# Meeting a Mixed Surface: Swaps on a Minibinder for a DUF6883 Domain

Picture a patch of protein that is greasy in one place and strongly charged in the next. That is the problem here. The target is a DUF6883 domain-containing protein from Rubrobacteraceae. The site offers oily side chains, a generous supply of lysines and arginines, a few acidic and aromatic residues, and stretches of exposed backbone that can hydrogen-bond. A binder has to satisfy all of these at once.

Every structure and every binding effect in this talk is inferred by computation; none has been observed in an experiment.

Target sequence: MSTPGNPKPLPPAGWFASGEIDRRKFDEYLLSPTHPEGKHKLRLWESIFGIGVGNGARLEQLIRNQVGGGVVSERAPREDTRRFGVLIEDFEGPSGRGPVLTAWASDHGDYRELKPRLVTALPVVK

Starting binder, a 63-residue minibinder: YYSKEQLLRVSDWTEEDYGELLKYFEKVESGEITPSFYEDNNEDDTKEFLENMKKLLELVKSL

Here is the predicted structure of the unmutated complex.
């Protein structure tokens, strides 16, 4: 039950713009043509937005620049980890625009650090 | 919304591709493979990805 004067509000979207993004997640997973799962996400990134192999720095910049305008939702937690989706409804890429869902986690066990970390990013069908 | 032009760029995404993705996740679930950079897997994340790809496949087929 929420307490009076202290509900459990969603974090503002701007909090995610300063989140932790591991560059290897792009280069070795999301934009990797050899990762068995990631290659299917690369196909979407490249075909829809023109973001392909070697563009990890660019994708990071585009997410950071645009996630602050997104719609935040909280997802089911995992143990001590809070999980969030931030939907960028009109993500602007080099070759196109459309909705992108970013998934984020905040480790509850690291009480002194409140920065979220990027889990994945996916062009989505609404 | 994706434009028709954007959907045409992914129109080579087929039921065969979707089927191979399903087989991949079956192997992950059974423990046969453990991919590198595998996220903390939540069944909801996997379902969401598969549902997204199925919706995209159906939109592409309707072009």
């Amino acid at each position: 039950m929420s307490t009076p004067g202290n509900p459990k509000p969603l974090p503002p979207a701007g909090w995610f713009a300063s989140g932790e993004i591991d560059r290897r997640k792009f280069d070795e997973y999301l934009l990797s043509p050899t990762h068995p799962e990631g290659k299917h996400k690369l196909r979407l990134w490249e075909s829809i937005f023109g973001i392909g192999v070697g563009n990890g720095a660019r994708l990071e910049q585009l997410i950071r620049n645009q996630v602050g305008g997104g719609v935040v939702s909280e997802r089911a937690p995992r143990e001590d980890t809070r999980r969030f989706g931030v939907l960028i409804e009109d993500f602007e890429g080099p070759s196109g625009r459309g909705p992108v869902l970013t998934a984020w986690a905040s480790d509850h066990g690291d009480y002194r650090e409140l920065k979220p970390r990027l889990v994945t990013a996916l062009p989505v069908v609404k | 919304y994706y434009s028709k032009e954007q959907l045409l760029r992914v129109s080579d995404w087929t039921e065969e591709d979707y089927g191979e993705l399903l087989k991949y996740f079956e192997k992950v679930e059974s423990g046969e493979i453990t991919p590198s950079f595998y996220e903390d897997n939540n069944e909801d994340d996997t379902k969401e990805f598969l549902e997204n790809m199925k919706k995209l496949l159906e939109l592409v087929k309707s072009l």

Let's get oriented. On the starting binder, Y2 sits in the opening loop, against the target's I48, G98, P99 and V124. Helix 1 brings Q6 and R9 to target backbone. The loop after it holds D12 and W13, and helix 2 carries L21 and Y24 toward H40, P36 and E37. A long loop then passes the target's basic residues, and helix 3 lays F49, N52, L56 and L59 along the target's oily end, around L122 to V125.

In each round, swaps are made on the working design, meaning the best design so far. Try to call each one before I do.

## Round 1: D12P and L21F

The D12P, L21F variant is predicted to engage the target far more strongly than the starting design does. Both swaps carry forward.

D12 sits in the loop after helix 1 and forms a salt bridge with the target's R43. Proline has no charge, so that bridge goes, and P12 has no steady partner. On helix 2, L21 rests on H40; F21 covers both H40 and E37. Nearby, W13 moves off H40 and onto L44 and S47, adding a hydrogen bond to S47.

A plausible reason is the larger aromatic surface of F21. But the swaps come together, so neither can claim the gain.

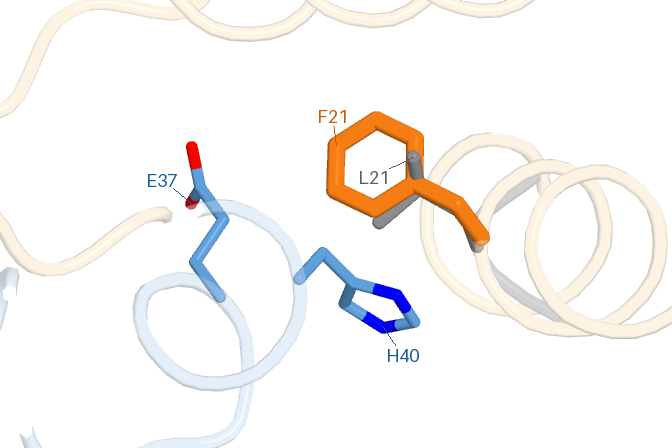
Close-up of L21F, with the old side chain in gray, the new one in orange and the target's E37 and H40 in blue. Each close-up shows one of several predicted models, with close polar atoms joined by dashes; the text follows the consensus of the predictions, so the two can differ.

## Round 2: Y38E and N41V

Here is the call for Y38E with N41V: predicted binding is far down. The working design stays as it was.

Both positions lie in the long loop before helix 3. Y38 lies against the target's R24 and E28, hydrogen-bonds to E28, and uses its own backbone to reach K25. N41 only grazes R78. The model can't place this variant with confidence, so there are no new contacts to trust.

One likely problem is charge: E38 would bring a negative group to where Y38 meets the negative E28. Whether N41V contributes, this pair can't say.

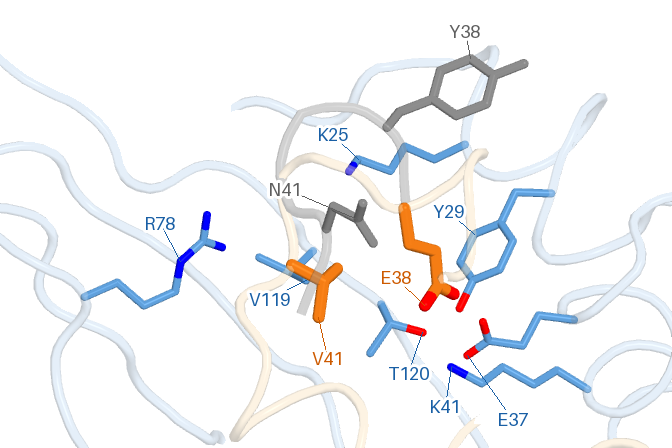
Close-up of Y38E and N41V laid onto the earlier design's pose, with the target's K25, Y29, E37, K41, R78, V119 and T120.

## Round 3: Y1E and K55N

Probably, Y1E with K55N leaves the binder holding the target far less tightly. Neither swap is kept.

Y1, at the very start of the chain, makes only light contact with R97, G98 and P99. K55, on helix 3, lies against the target's V125. Again the variant has no reliable predicted pose, so we can't follow either new side chain to a partner.

Asparagine is shorter than lysine and has less hydrocarbon to offer V125, which may matter. That alone hardly accounts for so large a drop, and the known contacts don't supply the rest.

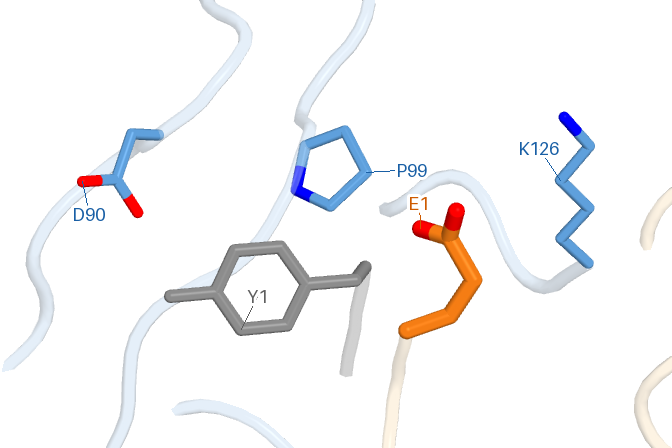
Close-up of Y1E, with the target's D90, P99 and K126.

## Round 4: Q6L and N42H

The Q6L, N42H variant is predicted to engage the target far less strongly than the working design does. We go back to Q6 and N42.

Q6 is on helix 1, and its side chain hydrogen-bonds to the target's backbone at I48 and R97 while also touching I48 and G96. L6 finds no steady contact. In the loop, N42 has only a slight brush with R78 and R83, and H42 settles against R78.

The whole pose shifts as well. Y2 loses its contact with F49 and its side-chain hydrogen bonds to the backbone of P99 and V124. The likely reason is that leucine's side chain can't hydrogen-bond, so Q6's links to the target's backbone can't be replaced. Still, N42H is in the mix.

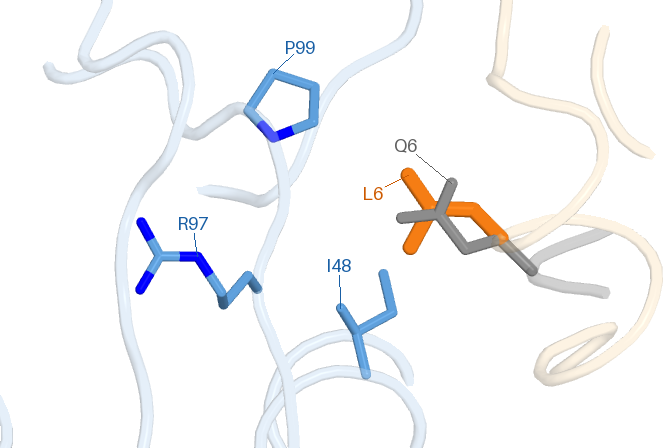
Close-up of Q6L, with the old binder laid onto the new pose and the target's I48, R97 and P99.

## Round 5: P35N and L56F

Here is the call for P35N with L56F: predicted binding is far down. The working design is unchanged.

P35 sits in the long loop and just grazes E37; N35 does the same. On helix 3, L56 rests on V125, while the bigger F56 spreads over L44, I48, P123, V124 and V125. On paper, that looks like a gift.

Elsewhere, though, W13 leaves S47 and returns to H40, and D17 loses a hydrogen bond to H40. Perhaps the bulkier ring disturbs its surroundings, but the contacts don't really explain a fall this large. More touching isn't automatically better predicted binding.

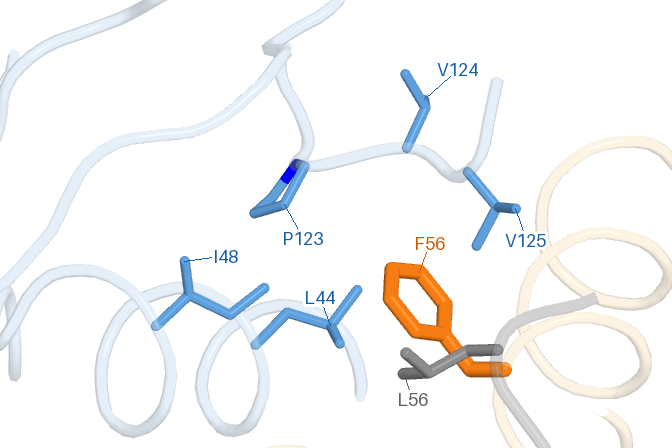
Close-up of L56F, with the target's L44, I48, P123, V124 and V125.

## Round 6: Y2R and M53A

Probably, Y2R with M53A leaves the binder gripping the target far less tightly. Both are dropped.

Y2 is well buried in contacts: its ring meets I48, F49, G98, P99 and V124, and its side chain hydrogen-bonds to the backbone of P99 and V124. M53, on helix 3, covers L44. With the swaps in, no trustworthy pose emerges.

The inference is about polarity. Arginine puts a positive charge where an aromatic ring had oily neighbors. Alanine is also much smaller than methionine and offers L44 less, so the blame can't be divided.

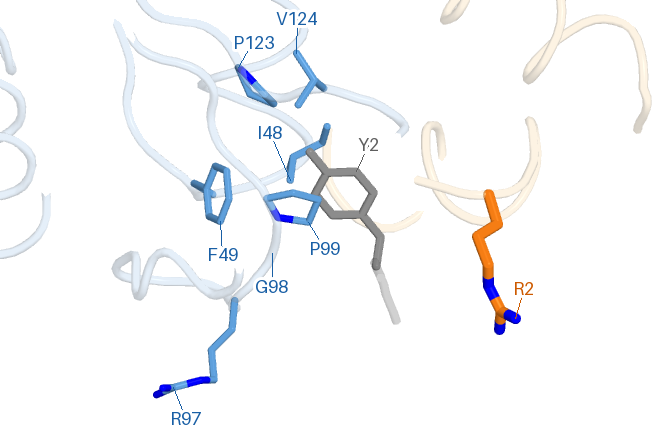
Close-up of Y2R laid onto the earlier design's pose, with the target's I48, F49, R97, G98, P99, P123 and V124.

## Round 7: W13L and L56F

The W13L, L56F variant is predicted to engage the target far less strongly than the working design does. W13 and L56 stay.

W13, in the loop between the first two helices, covers R43, L44 and S47 and hydrogen-bonds to S47. L13 keeps no steady contact. F56 again reaches across L44, I48, P123, V124 and V125, but Y2 comes away from F49, G98 and V124.

Leucine is smaller than tryptophan and can't make its hydrogen bond, a reasonable explanation for the empty spot at 13. L56F is also present, so W13L isn't isolated.

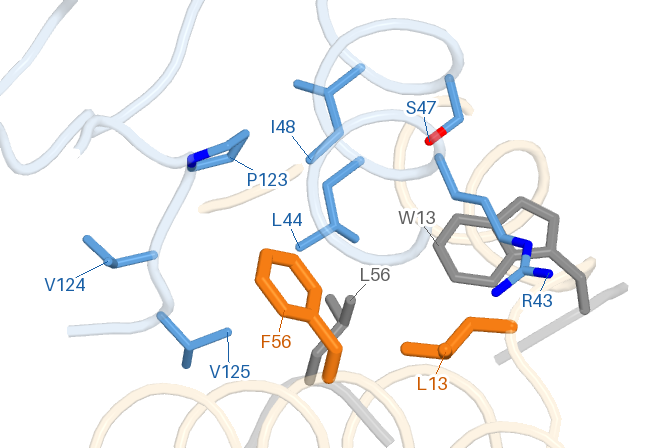
Close-up of W13L and L56F, with the target's R43, L44, S47, I48, P123, V124 and V125.

## Round 8: N41Q and T46V

Here is the call for N41Q with T46V: predicted binding is down, plainly though not drastically. Neither swap goes forward.

In the loop, the longer Q41 gains hydrogen bonds to the target's Y29 and E37, and its backbone bonds to R78. At the start of helix 3, T46 hydrogen-bonds to E37 and rests against it; V46 has no steady contact there. W13 also shifts from L44 and S47 to H40.

Valine has no hydroxyl, so it can't keep T46's bond to E37. That loss may outweigh what Q41 gains, though the pair doesn't prove it.

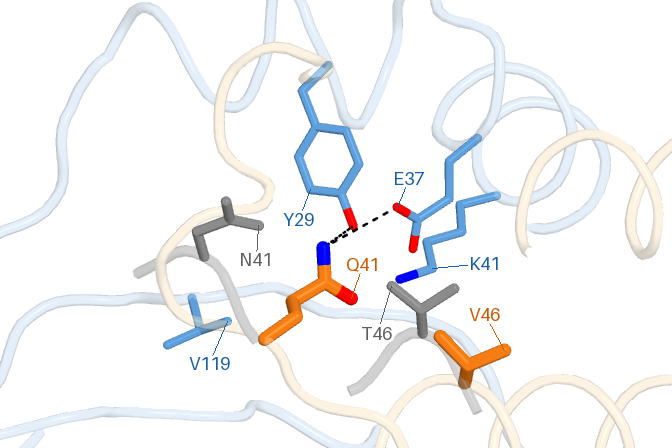
Close-up of N41Q and T46V, with the old binder laid onto the new pose and the target's Y29, E37, K41 and V119.

## Round 9: T14I

Probably, T14I leaves the binder holding the target more tightly. This swap joins the working design.

Position 14 begins helix 2, and neither T14 nor I14 has a steady contact with the target. The only interface change to report is a loss: M53 no longer rests on L44.

So the contacts don't explain this one. Because T14I is alone, the predicted gain does belong to it, but the reason remains open.

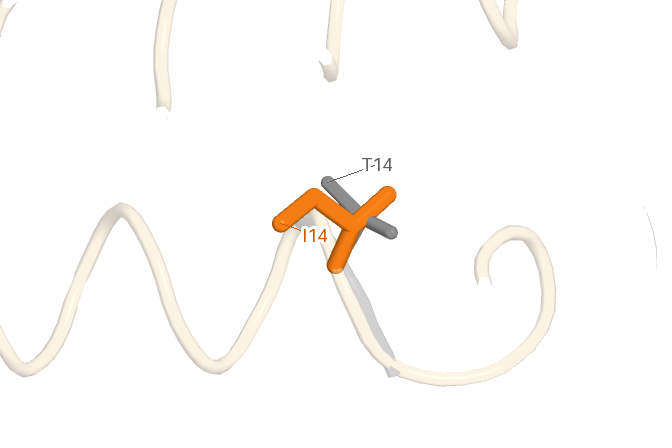
Close-up of T14I, where no target residue is close enough to be drawn.

## Round 10: Y38P and N41V

The Y38P, N41V variant is predicted to engage the target more strongly than the working design does. Both swaps are carried forward.

In the current pose, Y38 hydrogen-bonds to the target's D22 and touches R24 and K25, while N41 hydrogen-bonds to K25 and touches Y29. After the swaps, P38 and V41 both lie against Y29. The salt bridge between the binder's D45 and the target's R75 disappears.

Perhaps two nonpolar side chains suit the aromatic face of Y29. Notice that N41V also appeared beside Y38E in a pair that fell badly, so it isn't harmful in every setting. Its own share here is unknown.

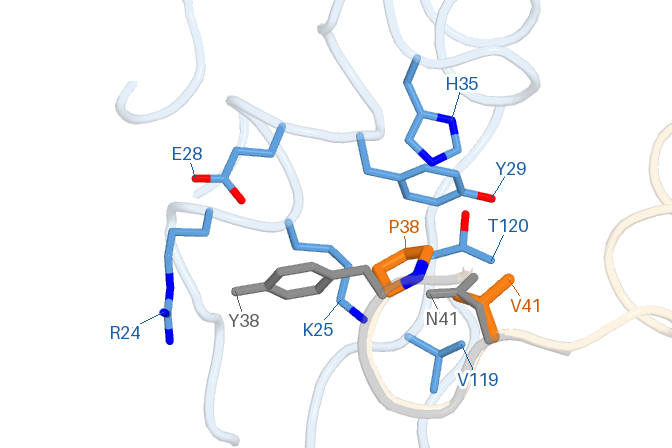
Close-up of Y38P and N41V, with the target's R24, K25, E28, Y29, H35, V119 and T120.

## Round 11: P38N and L59F

Here is the call for P38N with L59F: predicted binding is down. P38 and L59 remain.

N38 loses P38's contact with Y29. Near the end of helix 3, L59 rests on V125, but F59 finds no steady partner. E39 also drops its backbone hydrogen bond to K25. In return, D40 forms a salt bridge with K25, and D45 regains its bridge with R75.

Asparagine is more polar than proline, which may suit Y29 less well. The lost L59 contact could matter just as much.

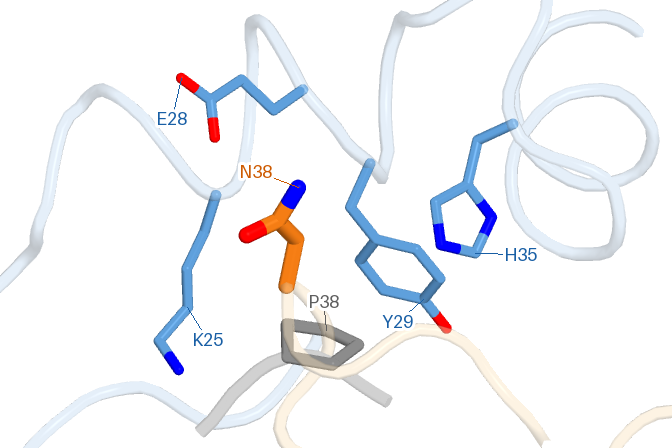
Close-up of P38N, with the target's K25, E28, Y29 and H35.

## Round 12: L56H

Probably, L56H leaves the binder holding the target about as tightly as before. The working design keeps L56.

On helix 3, H56 stays on V125, adds L44, and hydrogen-bonds through its side chain to the backbone of P123. N52 also picks up L122. It looks richer, yet the prediction hardly moves.

Histidine's polarity may cost about what its new contacts bring, but the contacts alone don't settle it.

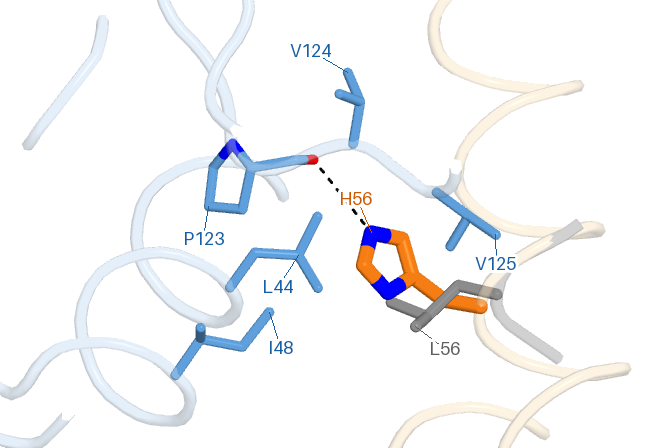
Close-up of L56H, with the target's L44, I48, P123, V124 and V125.

## Round 13: Y1R and F49Y

The Y1R, F49Y variant is predicted to engage the target about as strongly as the working design does. Neither swap is adopted.

R1 has the same light contact with R97, G98 and P99 that Y1 had. In helix 3, Y49 keeps F49's place against H40, K41, L44 and L122, and its side chain adds a hydrogen bond to the backbone of H40.

Keeping the aromatic ring probably preserves most of what F49 provides. The extra bond brings no visible predicted gain, at least alongside Y1R.

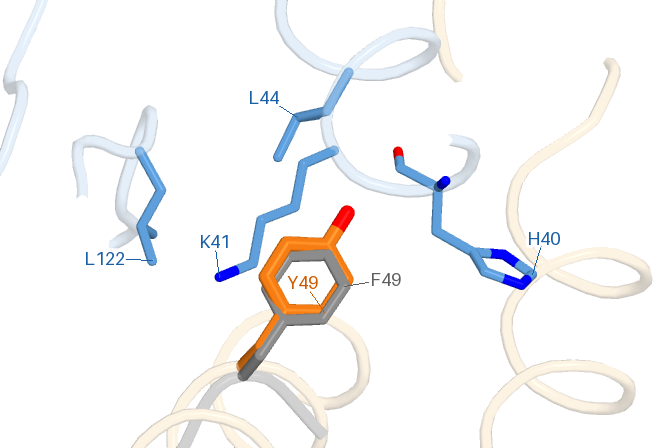
Close-up of F49Y, with the target's H40, K41, L44 and L122.

## Round 14: L56E

Here is the call for L56E: predicted binding is far down. L56 stays.

E56 still touches V125, so the local contact looks intact. The trouble shows up at the other end of the binder: Y2 leaves F49 and loses its hydrogen bonds to the backbone of P99 and V124. A regained D45 bridge to R75 doesn't rescue the prediction.

A negative charge beside oily V125 is a likely cost. This swap is alone, so the predicted drop belongs to L56E.

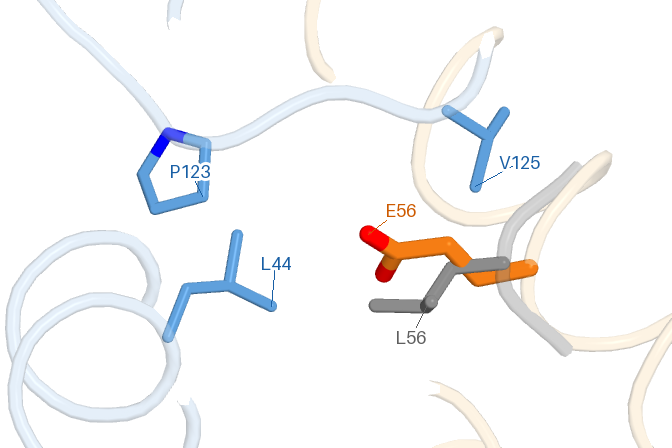
Close-up of L56E, with the target's L44, P123 and V125.

## Round 15: Y2Q and L56E

Probably, Y2Q with L56E leaves the binder holding the target less tightly. The working design stands.

Q2 keeps only P99 from Y2's broad set of contacts, and its side chain makes none of the old backbone hydrogen bonds. E56 remains on V125. On helix 1, Q6 loses its bond to the backbone of I48, and R9 loses one to the backbone of S47.

Glutamine lacks the aromatic ring, which fits the thinner contact. Yet the drop is milder than for L56E alone, so this round doesn't show that Y2Q adds harm.

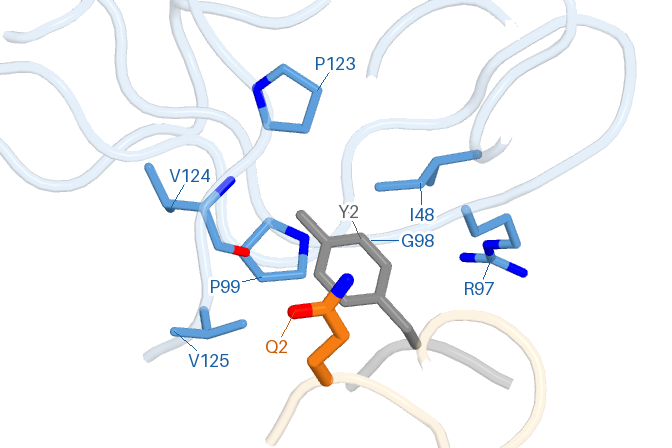
Close-up of Y2Q, with the target's I48, R97, G98, P99, P123, V124 and V125.

## Round 16: W13Q and D44F

The W13Q, D44F variant is predicted to engage the target less strongly than the working design does. Both swaps are set aside.

Q13 only skims R43 and S47, where W13 covers R43, L44 and S47. On helix 3, D44 hardly meets R83, while F44 lies against R75 and R83. E20 gains salt bridges with K39 and R43, but E39 loses its backbone bond to K25 and D40 leaves A105.

The smaller, non-aromatic Q13 probably can't cover what W13 covers. D44F may also play a part.

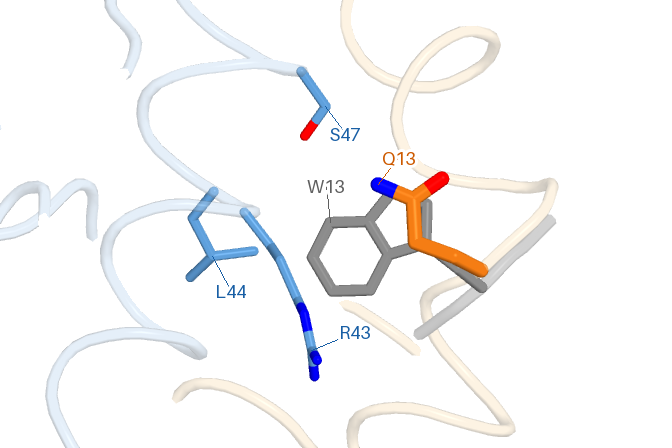
Close-up of W13Q, with the target's R43, L44 and S47.

## The Design We End With

The best design is the starting binder plus D12P, L21F, T14I, Y38P and N41V. It is predicted to bind far better than the start, with a confidently modelled interface.

Final sequence: YYSKEQLLRVSPWIEEDYGEFLKYFEKVESGEITPSFPEDVNEDDTKEFLENMKKLLELVKSL

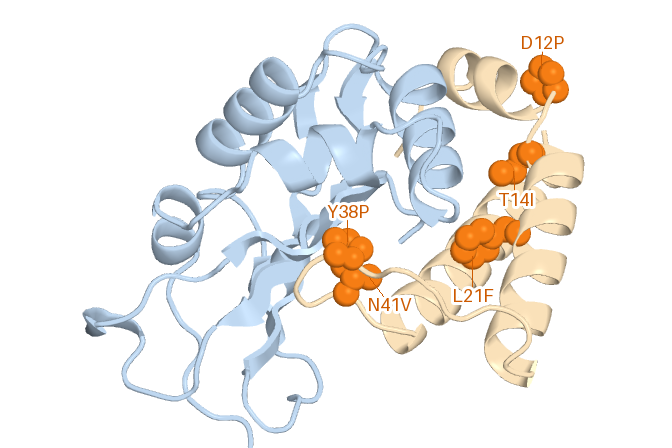
The whole final complex, with the target in pale blue, the binder in pale orange and the side chains that differ from the start as orange spheres.

## What This Target Wants from a Binder

The predictions favor an aromatic residue at both ends of the first contact stretch. Y2 meets the oily I48, F49 and V124 and bonds to nearby backbone; W13 covers R43, L44 and S47. Every replacement tried at either position ranks lower, though always with another swap present. Between them, Q6 wants a side chain that can hydrogen-bond to backbone, with the same caution about its partner swap.

On helix 2, F21 belongs to a strongly favored pair, and I14 helps by itself for reasons the contacts don't show. In the long loop, the predictions favor nonpolar P38 and V41 together against Y29. T46 is worth keeping for its bond to E37.

On helix 3, position 49 suits an aromatic ring, and phenylalanine and tyrosine look interchangeable so far. Position 56 is best left as leucine: histidine is neutral, glutamate is strongly disfavored, and phenylalanine falls in both pairs that contain it. L59 and K55 also cover V125, though their swaps were never tested alone.

For the basic patches, the final model uses acids: D17 with R43, E48 with R75, and E39 and D40 with R117. These weren't swapped, so their value is inferred from contacts alone.

What to avoid? A negative charge at 56, the loss of the aromatic rings at 2 and 13, and the habit of equating more contacts with better binding. F56 gains plenty of them, and its predictions still fall.